Substitutions in a minibinder against a Staphylococcus carnosus ATPase

The starting design was an 82-residue helical minibinder that rested its first and fourth helices against a T2SS/T4P/T4SS family ATPase from Staphylococcus carnosus. The target sequence may represent only one domain of that protein. All structures and binding outcomes here were computed, and none was measured.

Target sequence: MKRLLDTILTDAISKNVSDIHFIPIEKEVIIKFRIHDDLINYDNIEILTYLKLLTFMKFQAVLDVSNYHQAQSGQTTFKHQKLYNLRVSTLPLSLGIESCVIRLSPQYFYQDTDRDGPKHFYHLMNKKQGLILFTGPTGVL

Starting binder sequence: SERRRRLYVYRRMRDIYRSDDPAERRAIYEELAALFRDDAELADLLRRHLDAVNDGDGDDEAFDIFARFVPALPRAERRAAQ

The predicted pose of the binder on its target:
């Protein structure tokens, strides 16, 4: 499962994919990549392979692996050249089957040398991107 | 709640799987083993999970043991509640 997921994530990163969709249809699961406004087919896998992969994704994102009845969302990280934040979201369908979406975003530290007075100020800001928005005109985001 | 405890246990098993430090793996394992010392099935699965992670011969064996642990934990909780 680790190698399969790593392959999918690495391929998604190489194509600048923002979201990976796992869409179960009967005995197979369609994997689609979102690139900007387009949702393109990447691959299909068998449902039994997906059920193992889904449990592995829940394991990595610290979701309740025994819950198939409620939508869940959690986070993990993946390193490929740089560190990515992965948001794993599951949505129950029917008969204990779930769809899944992985949202990828680069994890980074915002550094602005114009604001590089005491560096501990940037540590105090380093929680979410939203906290950065209250800084000066050039760094107003 | 039993759900919150399950999530904690699954998270700590993931921490064993992701750790590169054998001493850290062992410390987490001992924490979990203390929780389940009276359940032979869960105790055996936890030990085998640690051994598979430490062996390092495949990423799937440790996860396959975890996948067996997942349904076993709520079954053990129901037994303890009777």
């Amino acid at each position: 499962m680790k190698r399969l997921l790593d392959t999918i994530l690495t391929d998604a990163i190489s194509k600048n994919v923002s979201d990976i969709h796992f869409i179960p249809i009967e005995k197979e699961v369609i994997i689609k990549f979102r690139i900007h406004d387009d949702l393109i087919n990447y691959d299909n896998i068998e449902i039994l392979t997906y059920l193992k992969l889904l449990t592995f994704m829940k394991f990595q994102a610290v979701l309740d692996v025994s819950n198939y009845h409620q939508a869940q969302s959690g986070q993990t990280t993946f390193k490929h050249q740089k560190l990515y934040n992965l948001r794993v979201s599951t949505l129950p369908l029917s008969l204990g089957i779930e769809s899944c979406v992985i949202r990828l975003s680069p994890q980074y530290f915002y550094q602005d040398t114009d604001r590089d007075g005491p560096k501990h100020f940037y540590h105090l800001m380093n929680k979410k991107q939203g906290l950065i928005l209250f800084t000066g005109p050039t760094g107003v985001l | 709640s039993e759900r919150r405890r399950r999530l904690y246990v699954y998270r700590r098993m993931r921490d064993i799987y992701r750790s590169d430090d054998p001493a850290e793996r062992r410390a987490i394992y001992e924490e979990l083993a203390a929780l389940f010392r009276d359940d032979a099935e869960l105790a055996d699965l936890l030990r085998r999970h640690l051994d598979a992670v430490n062996d390092g011969d495949g990423d799937d064996e440790a996860f396959d043991i975890f996948a067996r642990f997942v349904p076993a934990l709520p079954r053990a909780e129901r037994r303890a509640a009777q």

The site comprised a target helix, the loop following it and the target's N-terminus. From binder helix 1, L7 lay against target D64, R11 against V62, R14 against F59, Q60 and V62, and Y17 against F56 and F59. R14 and R18 also hydrogen bonded to target Q60. From binder helix 4, F63 covered target M1, T55, F56 and F59, F66 met F59 and V65, and V70 met V65, while binder D59 and D60 engaged target K2 and M1, respectively.

Each candidate was made from the best design so far, called the parent. All substitutions were in the binder.

Honestly, the L7->M candidate looked like a large improvement in predicted binding. In helix 1, leucine had reached only target D64, whereas methionine also lay against V62 and L63. Its longer, flexible side chain probably followed the hydrophobic part of this loop more closely. The candidate became the parent.

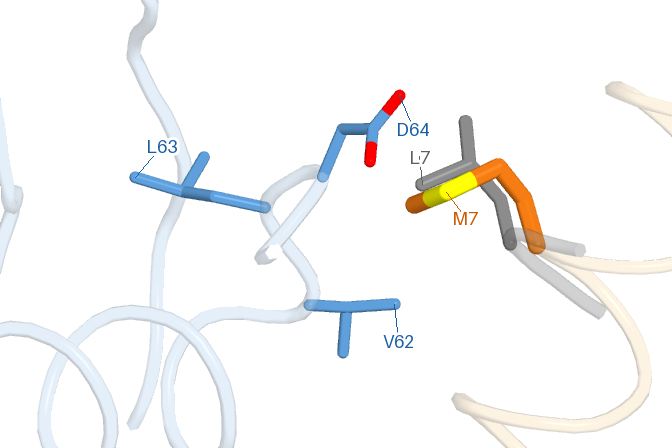
L7->M beside target V62, L63 and D64, with the old side chain gray, the new one orange and target residues blue. Throughout, dashed lines are the polar contacts of just the one model drawn; the description keeps to bonds found in a majority of the models.

Once R18->F and A43->L were made, the predicted interaction was severely undermined. R18 had hydrogen bonded to target Q60 and T77, which a phenylalanine side chain cannot do, while A43 in helix 3 had no regular contact with the target. The candidate could not be placed reliably, so the cost of each substitution remained unknown. The parent was retained.

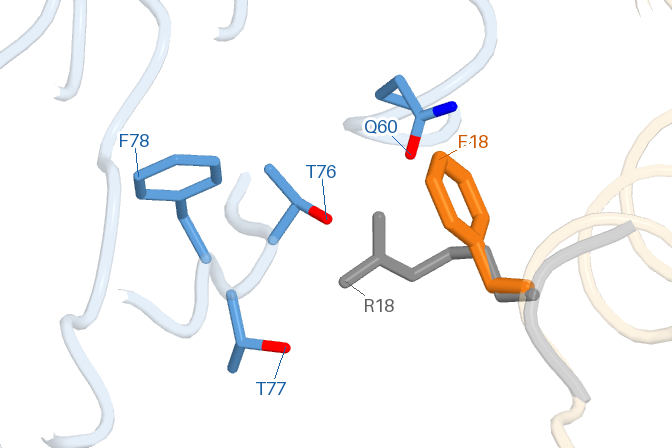
R18->F overlaid on the parent's pose, near target Q60, T76, T77 and F78.

Versus the parent, F63->W with F66->P was predicted to bind far worse. Both helix 4 phenylalanines had rested on target F59, with F63 also covering T55 and F56, and F66 reaching V65. No dependable binding mode emerged. Proline may have broken the helix, or tryptophan may have been too bulky, and both were dropped.

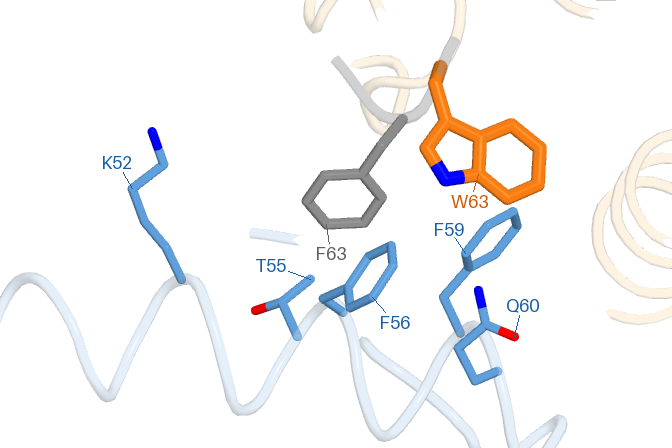
F63->W overlaid on the parent's pose, near target K52, T55, F56, F59 and Q60.

The candidate carrying L35->M and P74->L looked like a large step forward in predicted binding. Position 35 in helix 2 stayed off the interface, and L74 only grazed target S66, which proline had not reached. Elsewhere, binder R6 gained a salt bridge to target D64. Removing proline may have steadied the end of helix 4, but these small contact changes did not clearly explain the gain. Both substitutions were carried forward.

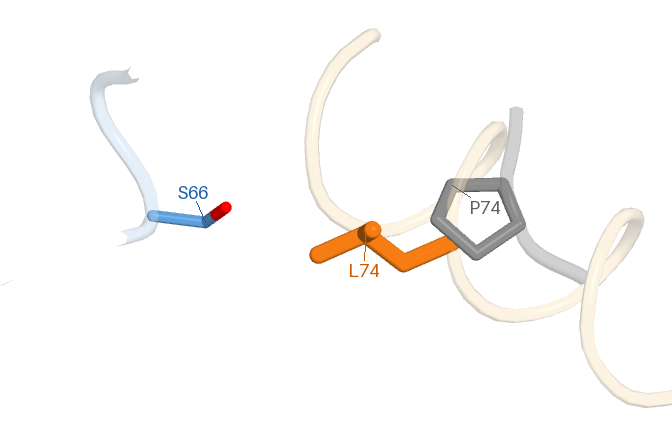
P74->L beside target S66.

With Y17->P in place, the modelled interaction was greatly weakened. Tyrosine had rested on target F56 and F59, and proline kept no lasting contact. The substitution removed a ring from an aromatic patch and probably distorted helix 1 too, since proline lacks the backbone NH that a helix uses for hydrogen bonding. The parent stood.

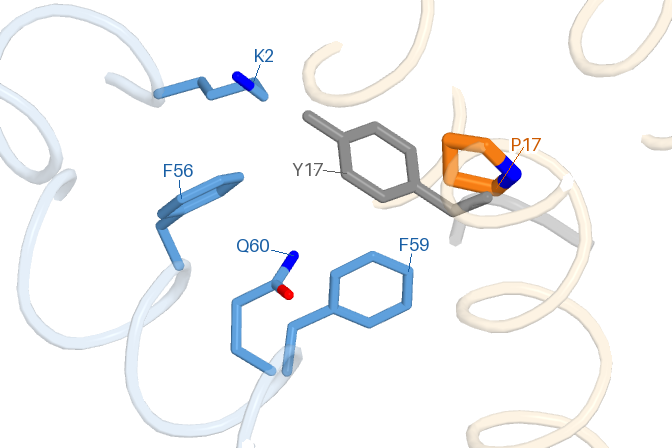
Y17->P near target K2, F56, F59 and Q60.

Against the parent, Y17->L with D59->S was expected to bind far worse. Leucine still met target F59 but no longer reached F56. In helix 4, serine merely brushed target K2, where aspartate had sat closely with a complementary charge. The result fitted a need for a broad ring at position 17, although the serine could have contributed. Neither was kept.

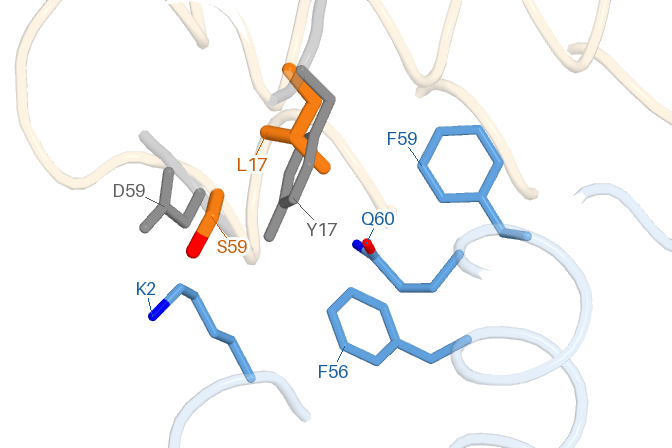
Y17->L and D59->S near target K2, F56, F59 and Q60.

The R14->V and D59->E candidate looked like a large step backward in the predictions. Valine still touched target F59 and V62 but lost arginine's contact with Q60, including the hydrogen bond to its backbone. Binder M7 also left target V62, while L74 settled against S66. Since E59 preserved both the charge and the contact with target K2, the missing arginine was the likelier cause. The parent was unchanged.

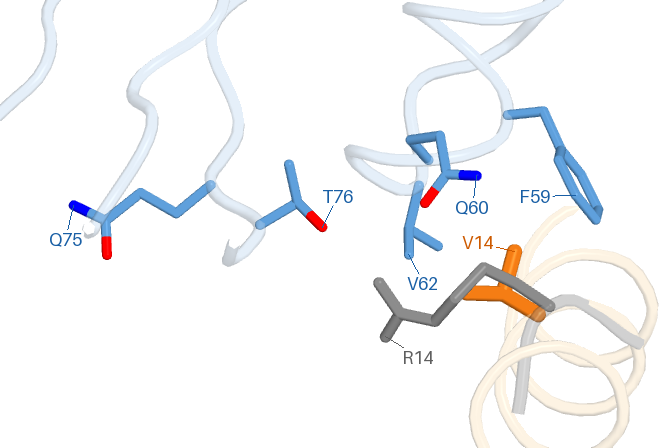
R14->V near target F59, Q60, V62, Q75 and T76.

Once R6->T and L74->F were introduced, predicted binding fell sharply. R6 had formed a salt bridge with target D64, which short, neutral threonine could not replace, and L74 had skimmed target S66. The candidate's position on the target was too uncertain to distinguish the lost charge from the added bulk. It was set aside.

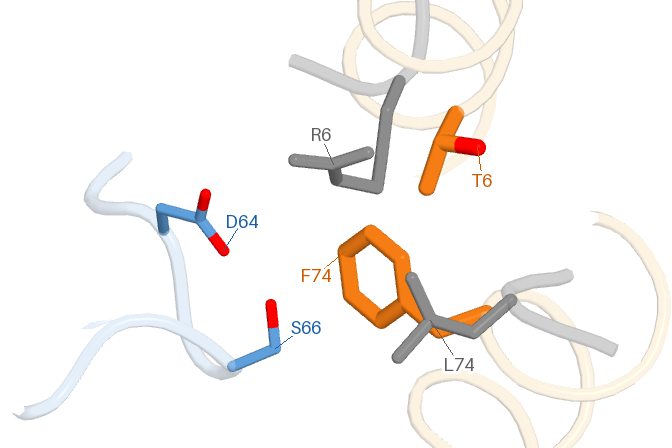
L74->F and R6->T overlaid on the parent's pose, near target D64 and S66.

Versus the parent, F66->L was predicted to bind much more weakly. Phenylalanine had spanned target F59 and V65, but leucine reached only F59, and neighbouring binder F63 lost its own contact with F59. This lone substitution suggested that hydrophobicity was not enough here: the ring seemed to bridge the target's helix and loop while supporting its neighbour. F66 stayed.

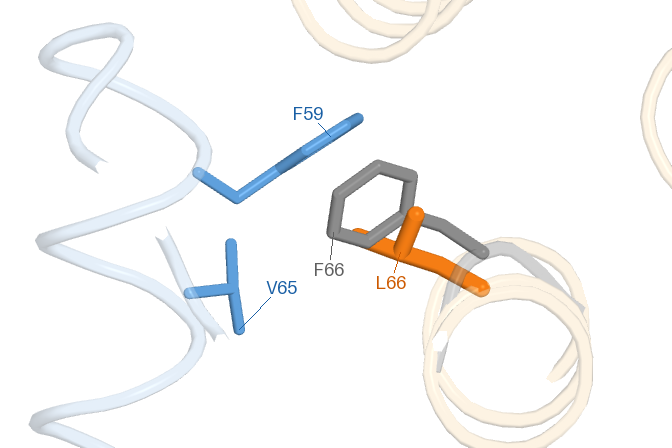
F66->L beside target F59 and V65.

The M7->L and G56->P candidate looked like a major setback for predicted affinity. Returning to leucine gave up target V62 and L63 and left only D64, mirroring the earlier gain from methionine. Binder position 56 lay in a loop clear of the target, though proline might have strained that loop. A new hydrogen bond from binder Y10 to target S66 did not compensate, and the parent was retained.

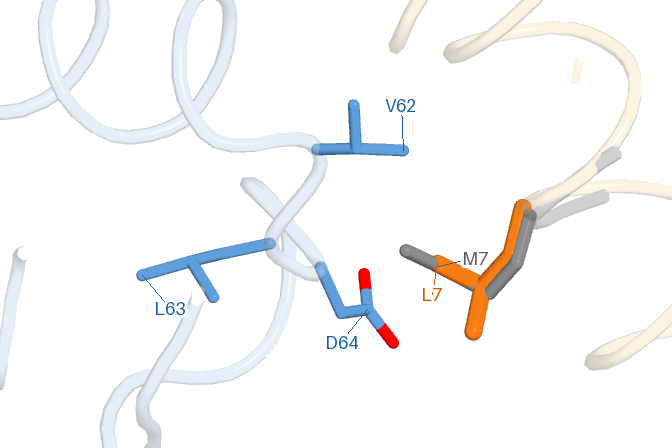
M7->L beside target V62, L63 and D64.

With F63->W and L74->F made together, the computed interaction was badly undermined. Tryptophan still covered target T55, F56 and F59 but lost M1, and F74 gave up leucine's faint contact with S66. The larger rings may have fitted less well, although such modest losses did not fully account for the drop. Both were discarded.

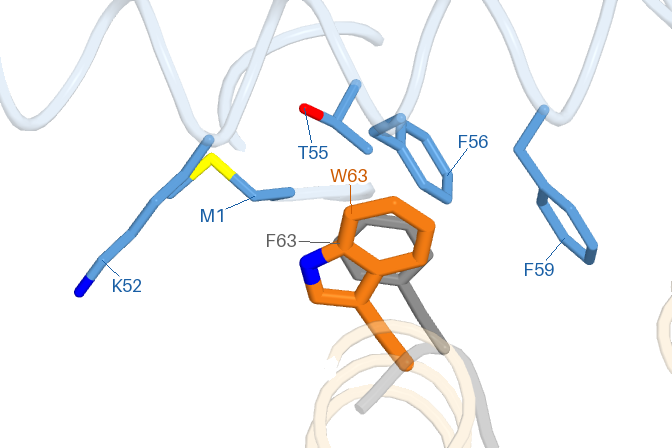
F63->W near target M1, K52, T55, F56 and F59.

Relative to the parent, R11->D, M13->D and F66->I were together expected to bind far worse. R11 had lain against target V62, M13 had just reached F59, and F66 had joined F59 to V65. No trustworthy complex was obtained. Placing carboxylates beside hydrophobic residues and removing the bridging ring were both plausible causes. The parent stood.

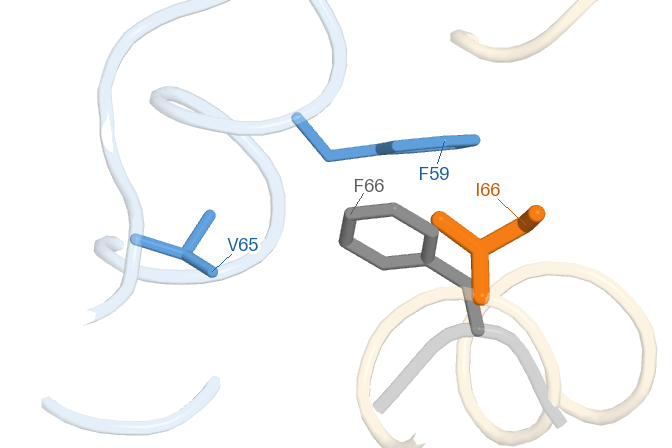
F66->I overlaid on the parent's pose, near target F59 and V65.

The R3->E and M7->I candidate looked like a step backward in predicted binding. R3 in helix 1 had lightly touched target D64, and glutamate put a like charge close to it. Isoleucine, like leucine, reached D64 but missed V62 and L63. Binder R14 also eased away from target Q60, while Y10 gained contacts with target D64 and S66, and L74 moved closer to S66. Repulsion and poorer loop coverage probably outweighed those gains, and neither substitution was kept.

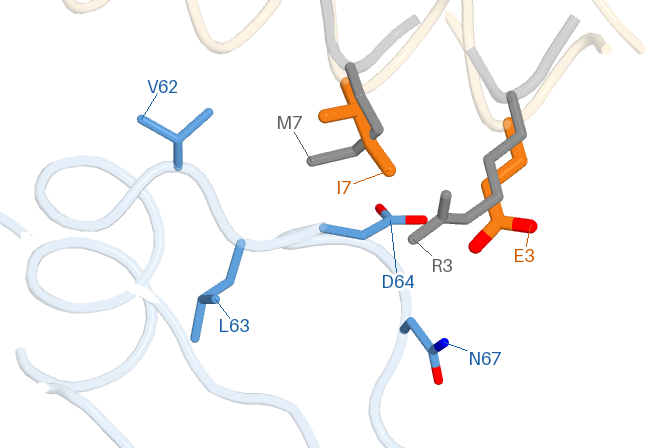
M7->I and R3->E near target V62, L63, D64 and N67.

Once Y10->Q, R18->F and A67->L were made, the predicted interaction was strengthened. In helix 1, Q10 kept tyrosine's contact with target V65 and added hydrogen bonds to the backbone of L63 and V65, a good use of an amide beside a loop. F18 traded arginine's hydrogen bonds to target Q60, T76 and T77 for packing against F56, F59 and Q60. In helix 4, L67 reached target K52 and T55, which alanine had not.

Around them, binder R14 gained a hydrogen bond to target T76, Y17 reached K2 and F63 reached K52, although M7 withdrew from V62 and L63. No single substitution could take the credit, but all three entered the new parent. The earlier loss with R18->F may therefore have come from A43->L or from the different background.

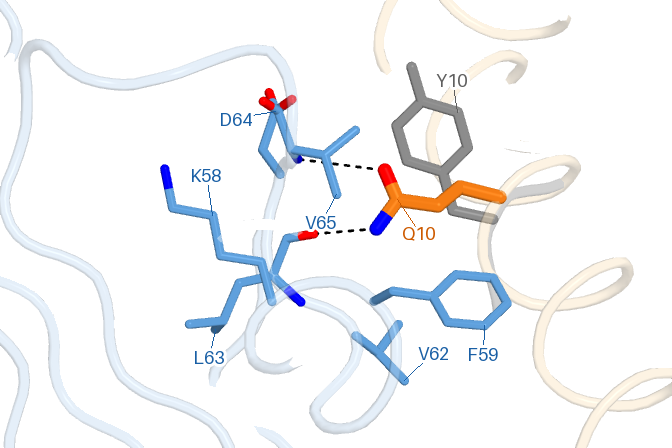
Y10->Q near target K58, F59, V62, L63, D64 and V65.

Versus the new parent, R11->M, E30->D and D39->N were together predicted to bind about equally well. Methionine lay against target V62 as arginine had, suggesting that the long nonpolar stem mattered more than the charge. Positions 30 and 39, in helix 2 and a loop, remained off the interface. The parent was not replaced.

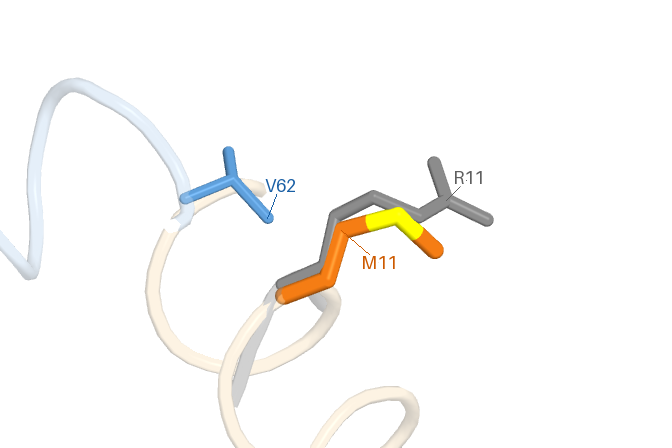
R11->M beside target V62.

The R11->K and F63->V candidate looked like a large loss in modelled affinity. Lysine preserved the contact with target V62, but valine retained only F56 from a footprint that had included M1, K52, T55 and F59. Binder F18 also lost target F56 and F59, and binder D64 lost its salt bridge to target K52. New contacts from binder R6, M7 and R14 to the target loop did not make up for this. The missing ring was the likelier cause, and the candidate was dropped.

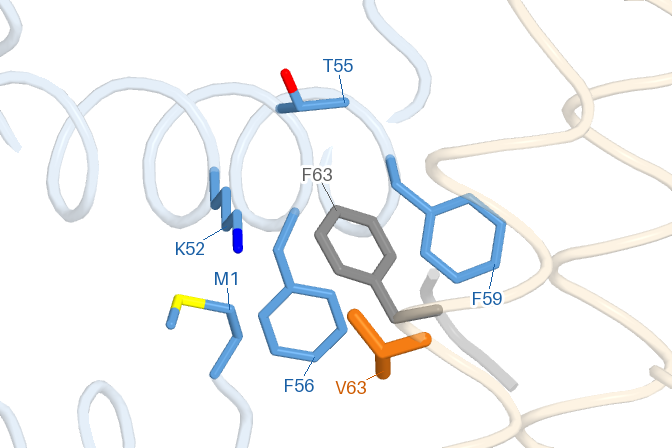
F63->V near target M1, K52, T55, F56 and F59.

With R3->W, Q10->L and R14->P introduced, the expected interaction was severely weakened. In the parent, R3 had formed a salt bridge with target D64, Q10 had bonded to the loop backbone, and R14 to Q60 and T76. The replacements were poorly suited to these polar roles, and proline threatened helix 1. With no reliable placement of the binder, the causes could not be separated. The parent stood.

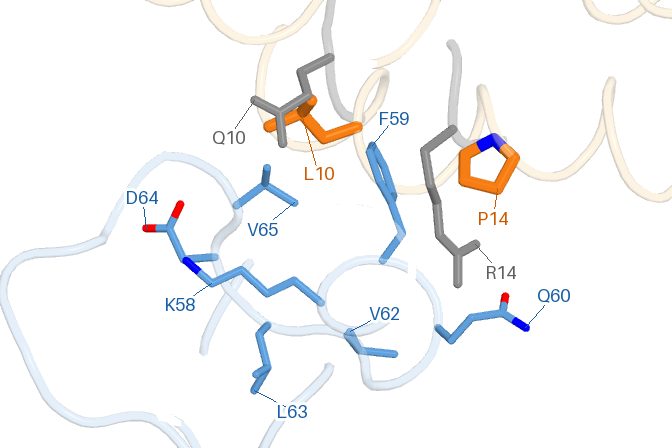
Q10->L and R14->P overlaid on the parent's pose, near target K58, F59, Q60, V62, L63, D64 and V65.

Against the parent, R3->H, M7->Y and F18->H were together predicted to bind far worse. H3 lost the salt bridge to target D64, and Y7 exchanged packing on that residue for a hydrogen bond to the V62 backbone. H18 bonded to target Q60 but left F56 and F59. Binder Q10, R14 and Y17 also lost their links to target L63, T76 and K2, respectively, though R14 gained V62. The new hydrogen bonds apparently could not repay these losses, and none of the substitutions was kept.

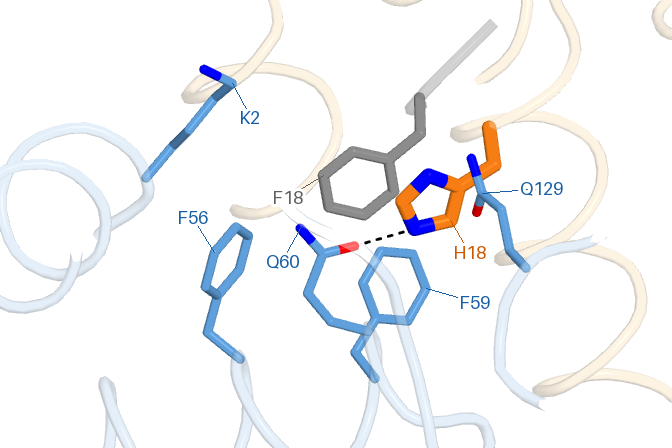
F18->H near target K2, F56, F59, Q60 and Q129.

The best design overall carried L7->M, Y10->Q, R18->F, L35->M, A67->L and P74->L. It had a confidently modelled interface and was predicted to bind far better than the start.

Final binder sequence: SERRRRMYVQRRMRDIYFSDDPAERRAIYEELAAMFRDDAELADLLRRHLDAVNDGDGDDEAFDIFLRFVPALLRAERRAAQ

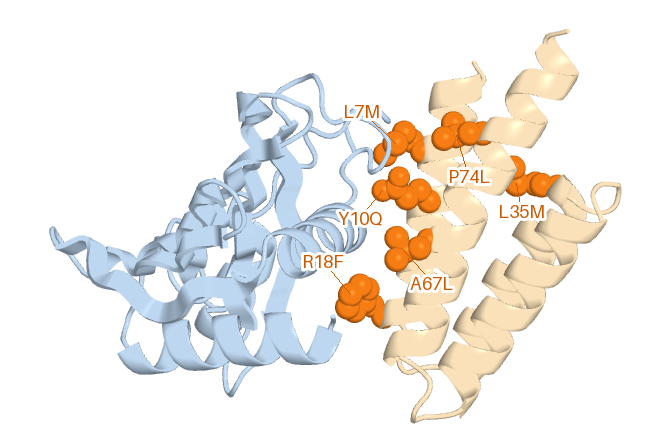
The whole final complex, with the target pale blue, the binder pale orange and side chains that differ from the start shown as orange spheres.

Overall, the predictions favored aromatic cover over target F56 and F59, supplied by binder Y17, F18, F63 and F66, with L67 and V70 extending the hydrophobic face toward target T55 and V65. Along the target loop, they favored methionine at binder position 7, a long side chain at 11 and, as part of a combined change, glutamine at 10 to bond with the backbone. They also favored R14 reaching target Q60 and T76, and complementary charges at the edges: binder R3 or R6 near target D64, binder D59 near target K2, and binder D64 near target K52.

The predictions argued against proline within the interface helices, smaller aliphatic residues at binder positions 17, 63 and 66, tryptophan at 63, and negative charge near target D64. Only L7->M, Y17->P and F66->L were tested alone, so the other preferences remained inferences from combined substitutions.